Scientist: The target is a bacterial DUF3795 domain-containing protein: MKTSPSLGCCGLDCGLCPRFYTHGTSRCPGCCGDDFFNKHPSCAFVTCCVSKKGLEVCAECSDFPCARFDRETGMTDSFITHRRVMHNQEFIRKYGIAVFLEQQSRRMNILQTMIGHYDDGKSRSFFCLAAALLSLEGLNAGLTKTEQEVKERAIGKEDLKSRARIARESMEQIAGQENVELKLRKSKK

The starting binder is: GIDVLELAEKYFKGNRNAAIYLAAVAEILVNDKDDDIQEQAESYAKEKGLEKEFKKFMKKYKELQ

Colleague: All the structures and binding changes here are computed predictions, not laboratory measurements.

Scientist: The first round makes I28→L and N31→E in the binder. I28 rests against target F79, while N31 only grazes target G121 and K122. How does predicted binding shift, if at all?

Colleague: Predicted binding rises sharply, and this becomes the template, the best design so far, on which further mutations are made. L28 touches target P18 as well as F79. E31 lies against target T22 and H23, hydrogen bonds to H23 and the G24 backbone, and forms a salt bridge with target R124. Anchoring that loop plausibly helps, though the two mutations share the credit.

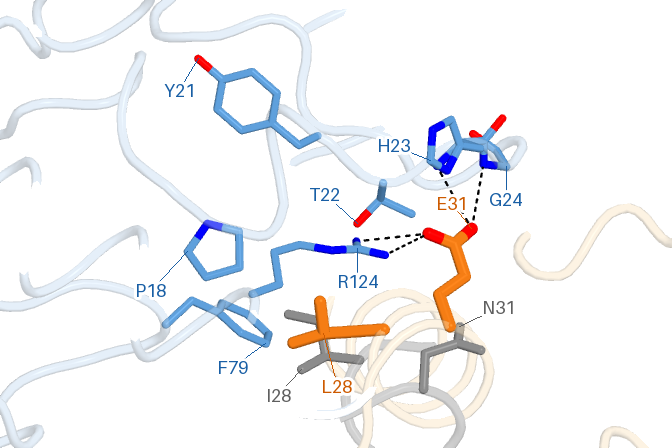
Binder mutations I28→L and N31→E near target P18, H23, F79 and R124, with old side chains gray, new ones orange and target residues blue. Here and below, any dashes link polar atoms that lie close in one sampled model; the text counts only contacts that most of the models share.

Scientist: Binder D34 hydrogen bonds to target S125. Is it true that D34→E is expected to bind more poorly than the template?

Colleague: Yes, it is predicted to. E34 still touches S125 but loses the hydrogen bond, perhaps because the longer side chain overshoots the serine's hydroxyl.

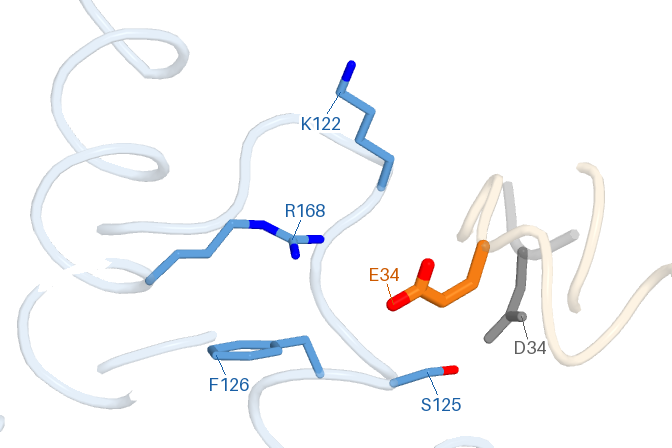
D34→E beside target K122, S125 and F126.

Scientist: Binder K33 makes a backbone-to-backbone hydrogen bond with target G121. Is K33→N predicted to bind better or worse?

Colleague: Worse, in the prediction. That bond disappears, as does the one from binder D34 to target S125. Asparagine may favor a different shape for this binder loop.

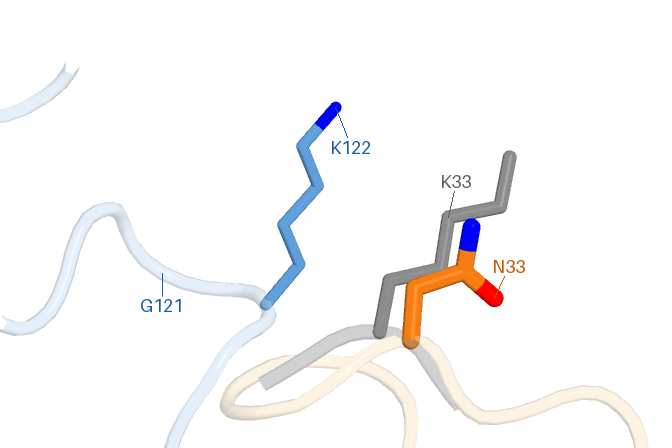
K33→N beside target G121 and K122.

Scientist: Do D3→N, Y21→F and E31→M together damage the interface? Binder D3 hydrogen bonds to target T25, binder Y21 touches target F79, and E31 holds target H23, G24 and R124.

Colleague: Yes, predicted binding suffers badly. N3 and F21 keep the old contacts, whereas M31 touches target T22 and H23 without hydrogen bonds or a salt bridge. Losing the carboxylate is the likeliest cause, though it isn't tested alone.

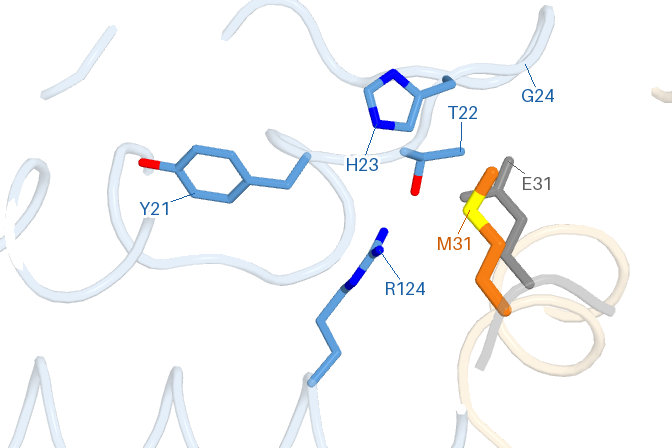
E31→M among target T22, H23, G24 and R124.

Scientist: How does modelled binding shift with E31→Y and D32→S? E31 has those same partners, and binder D32 hydrogen bonds to the backbone of target K122, S123 and R124.

Colleague: It is predicted to shift downward. Y31 merely leans on target R124, and S32 bonds to target S125 instead. Both stretches of target backbone seem better served by carboxylates, which can accept several hydrogen bonds at once.

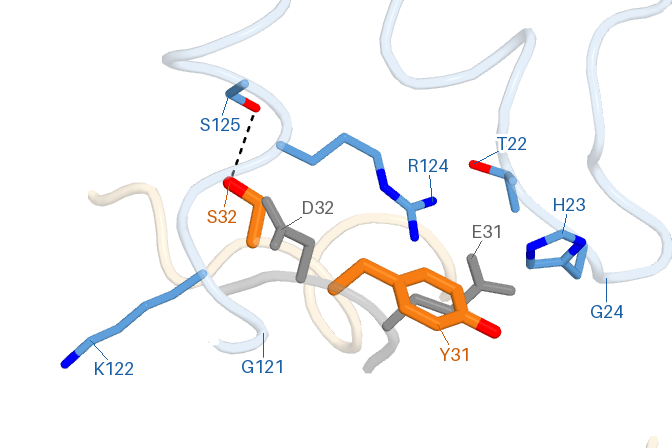
E31→Y and D32→S near target H23, K122, R124 and S125.

Scientist: Binder R16 hydrogen bonds to target N38 and the F37 backbone, and binder E39 forms a salt bridge with target K186. Would R16→L with E39→Q be expected to bind more poorly?

Colleague: Yes, computed binding is far weaker. L16 has no lasting contact with the target, and Q39 trades the salt bridge for a hydrogen bond. Either loss could matter.

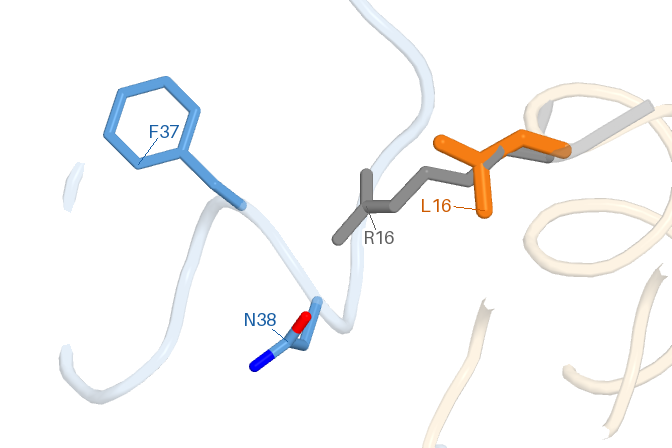
R16→L beside target F37 and N38.

Scientist: Take R16→I alone, replacing the arginine that reaches target F37 and N38. Is the prediction better or worse than for the template?

Colleague: Worse, as modelled. I16 also fails to hold a contact, which suggests that spanning this gap takes a long hydrogen bond donor.

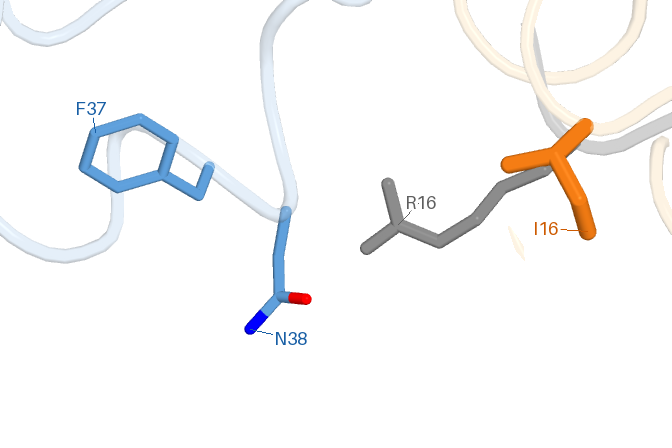
R16→I beside target F37 and N38.

Scientist: Binder Q40, in the third helix, only brushes target D77, S78 and L184. Does Q40→I harm the interface?

Colleague: No, it is expected to benefit binding, and it joins the template. I40 nestles against target T76, L184 and K186. A branched hydrocarbon probably suits the threonine's methyl group, the leucine and the lysine's aliphatic stem better than an amide does.

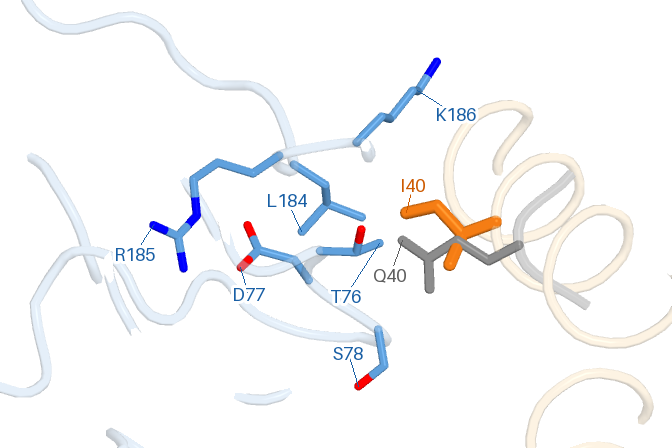
Q40→I among target T76, L184 and K186.

Scientist: Binder D3 touches and hydrogen bonds to target T25. Does D3→N shift computed binding?

Colleague: Predicted binding hardly moves, so the template keeps D3. N3 still touches T25 without the hydrogen bond, suggesting that neither that bond nor the charge contributes much.

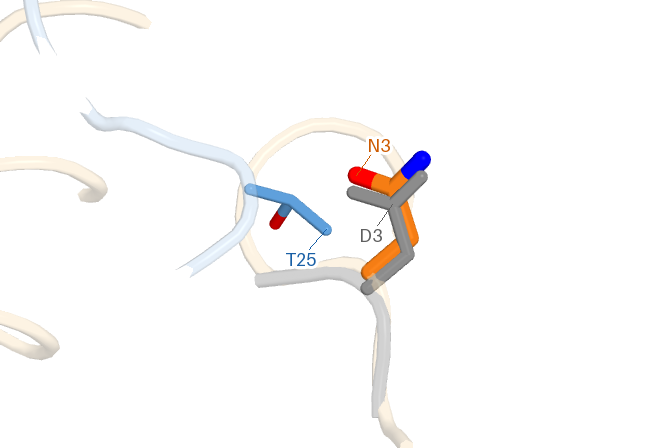
D3→N beside target T25.

Scientist: Next come R16→L, I20→K and D34→E. R16 bonds to target F37 and N38, I20 lies along target K39, H40 and P41, and D34 now just touches target S125. Is this variant modelled as a poorer binder?

Colleague: Yes, by a wide predicted margin. K20 keeps those neighbors and adds hydrogen bonds to the backbone of target F37 and H40, and E34 still touches S125, but L16 disengages. D34→E and removing R16 are each unfavorable in earlier rounds, so the lysine's own effect is unclear.

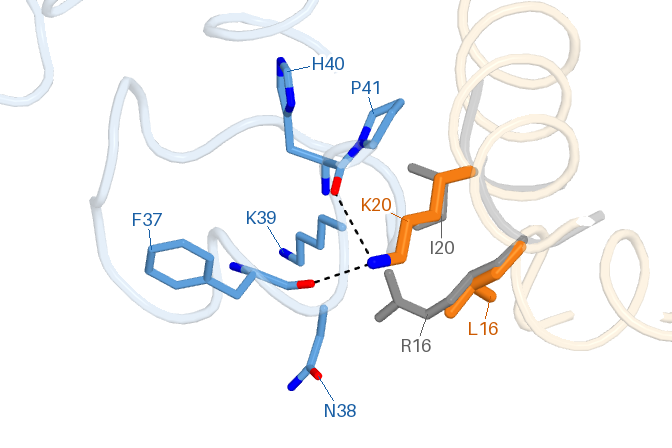
I20→K and R16→L along target F37 through P41.

Scientist: Is a variant with I20→Y, E27→G and K33→Q expected to bind better or worse? I20 covers target K39 through P41, and K33 bonds to target G121. E27 touches target T22 and G24 and hydrogen bonds to the T25 and S26 backbone and the S26 hydroxyl.

Colleague: Much worse, according to the prediction. Y20 and Q33 preserve their contacts, but G27 scarcely reaches the target. I suspect the lost glutamate bonds, and glycine may also loosen the binder's second helix.

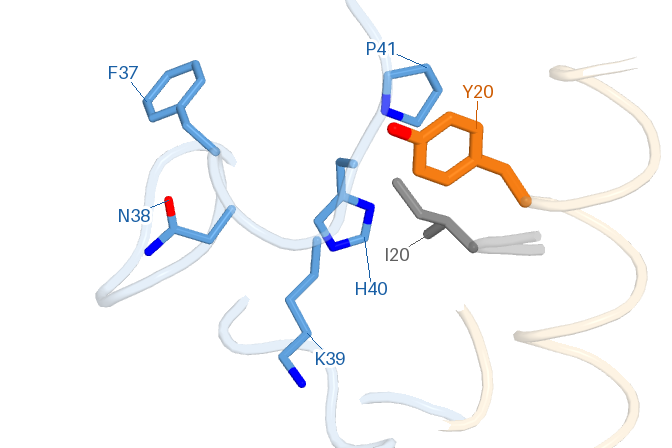
I20→Y against target K39, H40 and P41.

Scientist: Do L5→K, E31→N and I40→H damage the interface? L5 touches target S26, E31 holds target H23, G24 and R124, and I40 meets target T76, L184 and K186.

Colleague: Yes, modelled binding suffers greatly. K5 has no stable partner, N31 loses the glutamate's bonds, and H40 turns to target S78 and the D77 backbone. Two mutations from improved templates are removed together, which probably explains much of the drop.

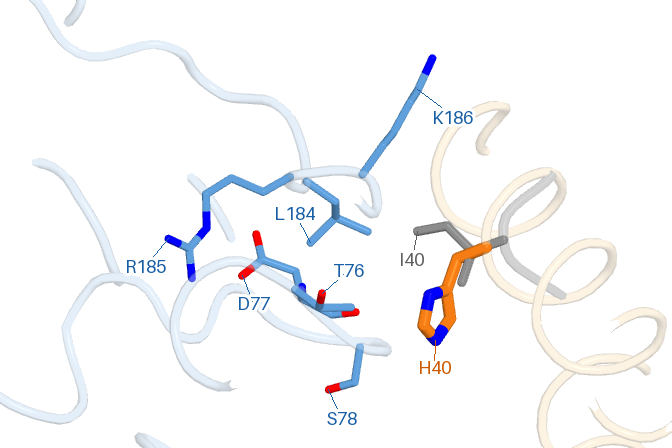
I40→H near target D77, S78, L184 and K186.

Scientist: Which way does computed binding move with A24→Y, E27→T and K33→Q? A24 touches target R19, E27 bonds to target T25 and S26, and K33 to target G121.

Colleague: Steeply downward, in the prediction. Y24 touches target R19 and K39, and Q33 keeps the backbone bond, but T27 only rests on S26. Threonine is probably too short to replace the glutamate, and the tyrosine's bulk may add strain.

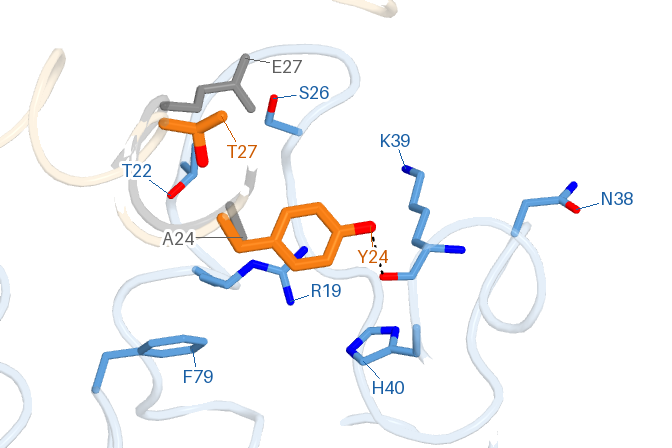
E27→T and A24→Y near target R19, T22, S26 and K39.

Scientist: Now L5→I, K33→Y and D34→S, where the old residues contact target S26, G121 and S125 respectively. Is this expected to bind more poorly than the template?

Colleague: No, it is predicted to bind more strongly, and all three are carried forward. I5 touches target K39 as well as S26, Y33 keeps the backbone bond, and S34 barely reaches S125. Binder D32 gains a salt bridge with target R124, and binder D36 a hydrogen bond to the target's L184 backbone. The binder loop may sit more favorably, but no single mutation can be credited.

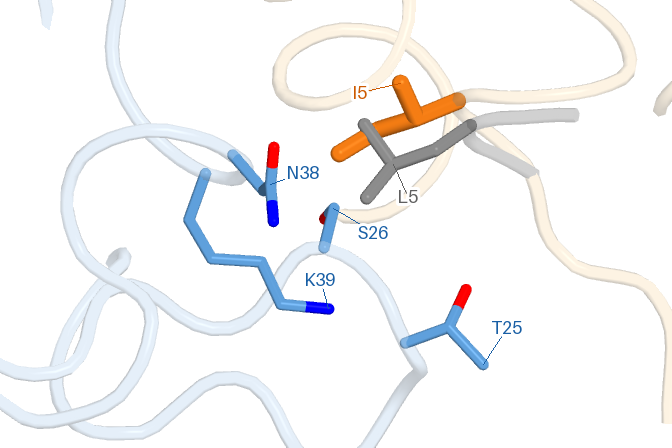
L5→I near target S26, N38 and K39.

Scientist: Binder E39 pairs with target K186, and I40 sits against target T76, L184 and K186. Does E39→L with I40→A fare better or worse as modelled?

Colleague: Predicted binding is worse. Both new side chains make only glancing contact, and binder D36 also loses its salt bridge to K186. This patch appears to want nonpolar bulk with acidic neighbors.

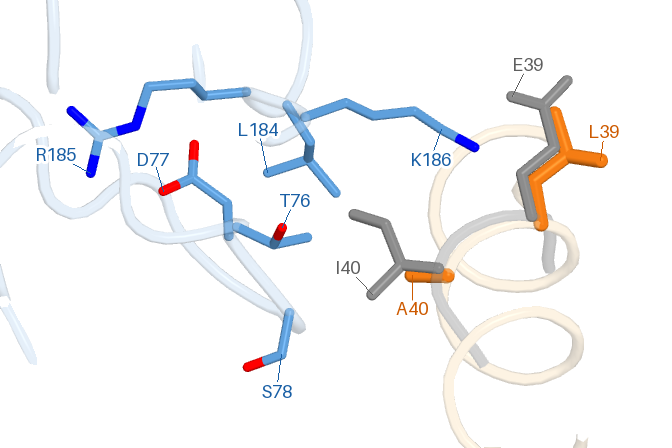
I40→A and E39→L near target T76, L184 and K186.

Scientist: Binder I5 touches target S26 and K39. Does reverting it, I5→L, hurt the interface?

Colleague: No, binding is expected to hold, and the template keeps I5. L5 only skims target N38, so those contacts seem dispensable. The earlier gain therefore more likely comes from Y33, S34 or both.

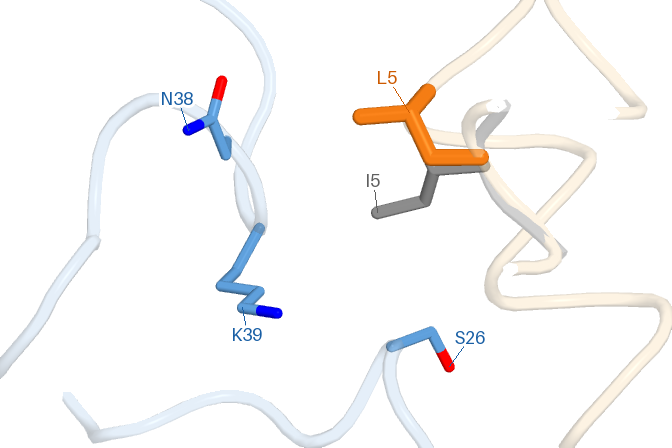
I5→L near target S26, N38 and K39.

Scientist: How does predicted binding shift when I5→L comes with A24→V and E31→L? I5 touches target S26 and K39, A24 target R19 and F79, and E31 bonds to target H23, G24 and R124.

Colleague: Computed binding falls a long way. V24 keeps its neighbors, while L5 and L31 hardly meet the target. Since I5→L alone is neutral, losing E31 is the leading suspect, though crowding by valine remains possible.

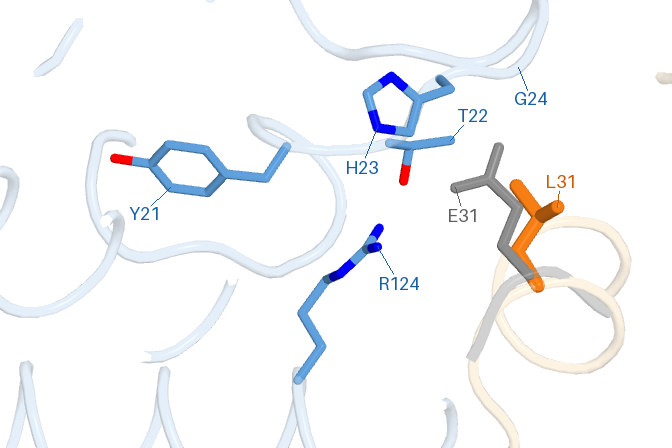
E31→L among target T22, H23, G24 and R124.

Scientist: Consider I5→T, I37→L and I40→S. I5 touches target S26 and K39, I37 spans target F79 and L184, and I40 meets target T76, L184 and K186. Is modelled binding poorer?

Colleague: Yes, it is predicted to be far poorer. T5 makes little contact, L37 keeps F79 but loses L184, and S40 has no consistent partner. Binder D32 also loses its salt bridge to target R124. Thinner hydrophobic cover around L184 is a plausible cause.

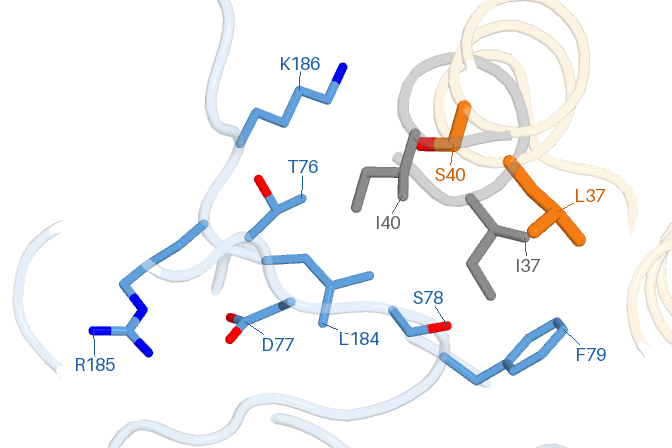
I40→S and I37→L near target T76, F79, L184 and K186.

Scientist: Which design comes out best overall?

Colleague: The template carrying L5→I, I28→L, N31→E, K33→Y, D34→S and Q40→I. It is predicted to bind far better than the start, with a confidently modelled interface.

Its sequence is: GIDVIELAEKYFKGNRNAAIYLAAVAELLVEDYSDDIQEIAESYAKEKGLEKEFKKFMKKYKELQ

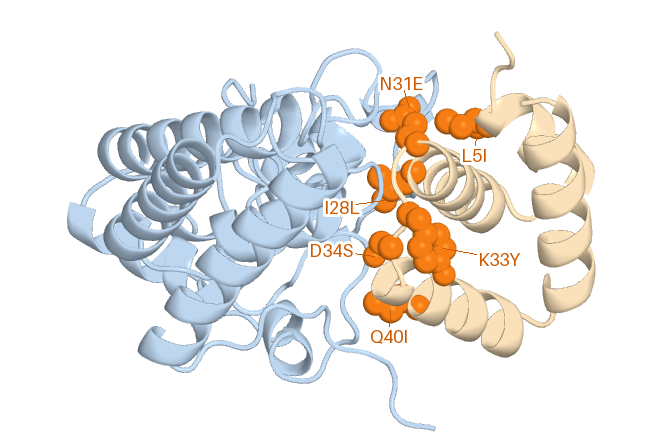
The final complex, with the target pale blue, the binder pale orange and side chains that differ from the start as orange spheres.

Scientist: So what does this target want from a binder?

Colleague: The predictions favor carboxylates facing the target's exposed backbone: binder E27 at target T25 and S26, E31 at target H23 and G24, and D32 at target K122 through R124. The latter two also pair with R124's charge. Binder R16 supplies a long donor for target N38, and the loop at binder position 33 should keep its backbone bond to target G121.

They also favor hydrophobic cover, with binder Y21, A24, V25, L28 and I37 around target F79, I20 along target K39 through P41, and I37 and I40 on target L184. Nearby, acidic binder D36 and E39 pair with target K186. Binder positions 3 and 5 tolerate conservative swaps.

In the binder, the predictions argue against uncharged replacements for the three backbone-binding acids, aliphatic residues at 16, asparagine at 33, glutamate at 34, and small or polar residues at 40. The evidence is most direct at 16, 33, 34 and 40, where single mutations show an effect; the case for the acids rests on combined ones.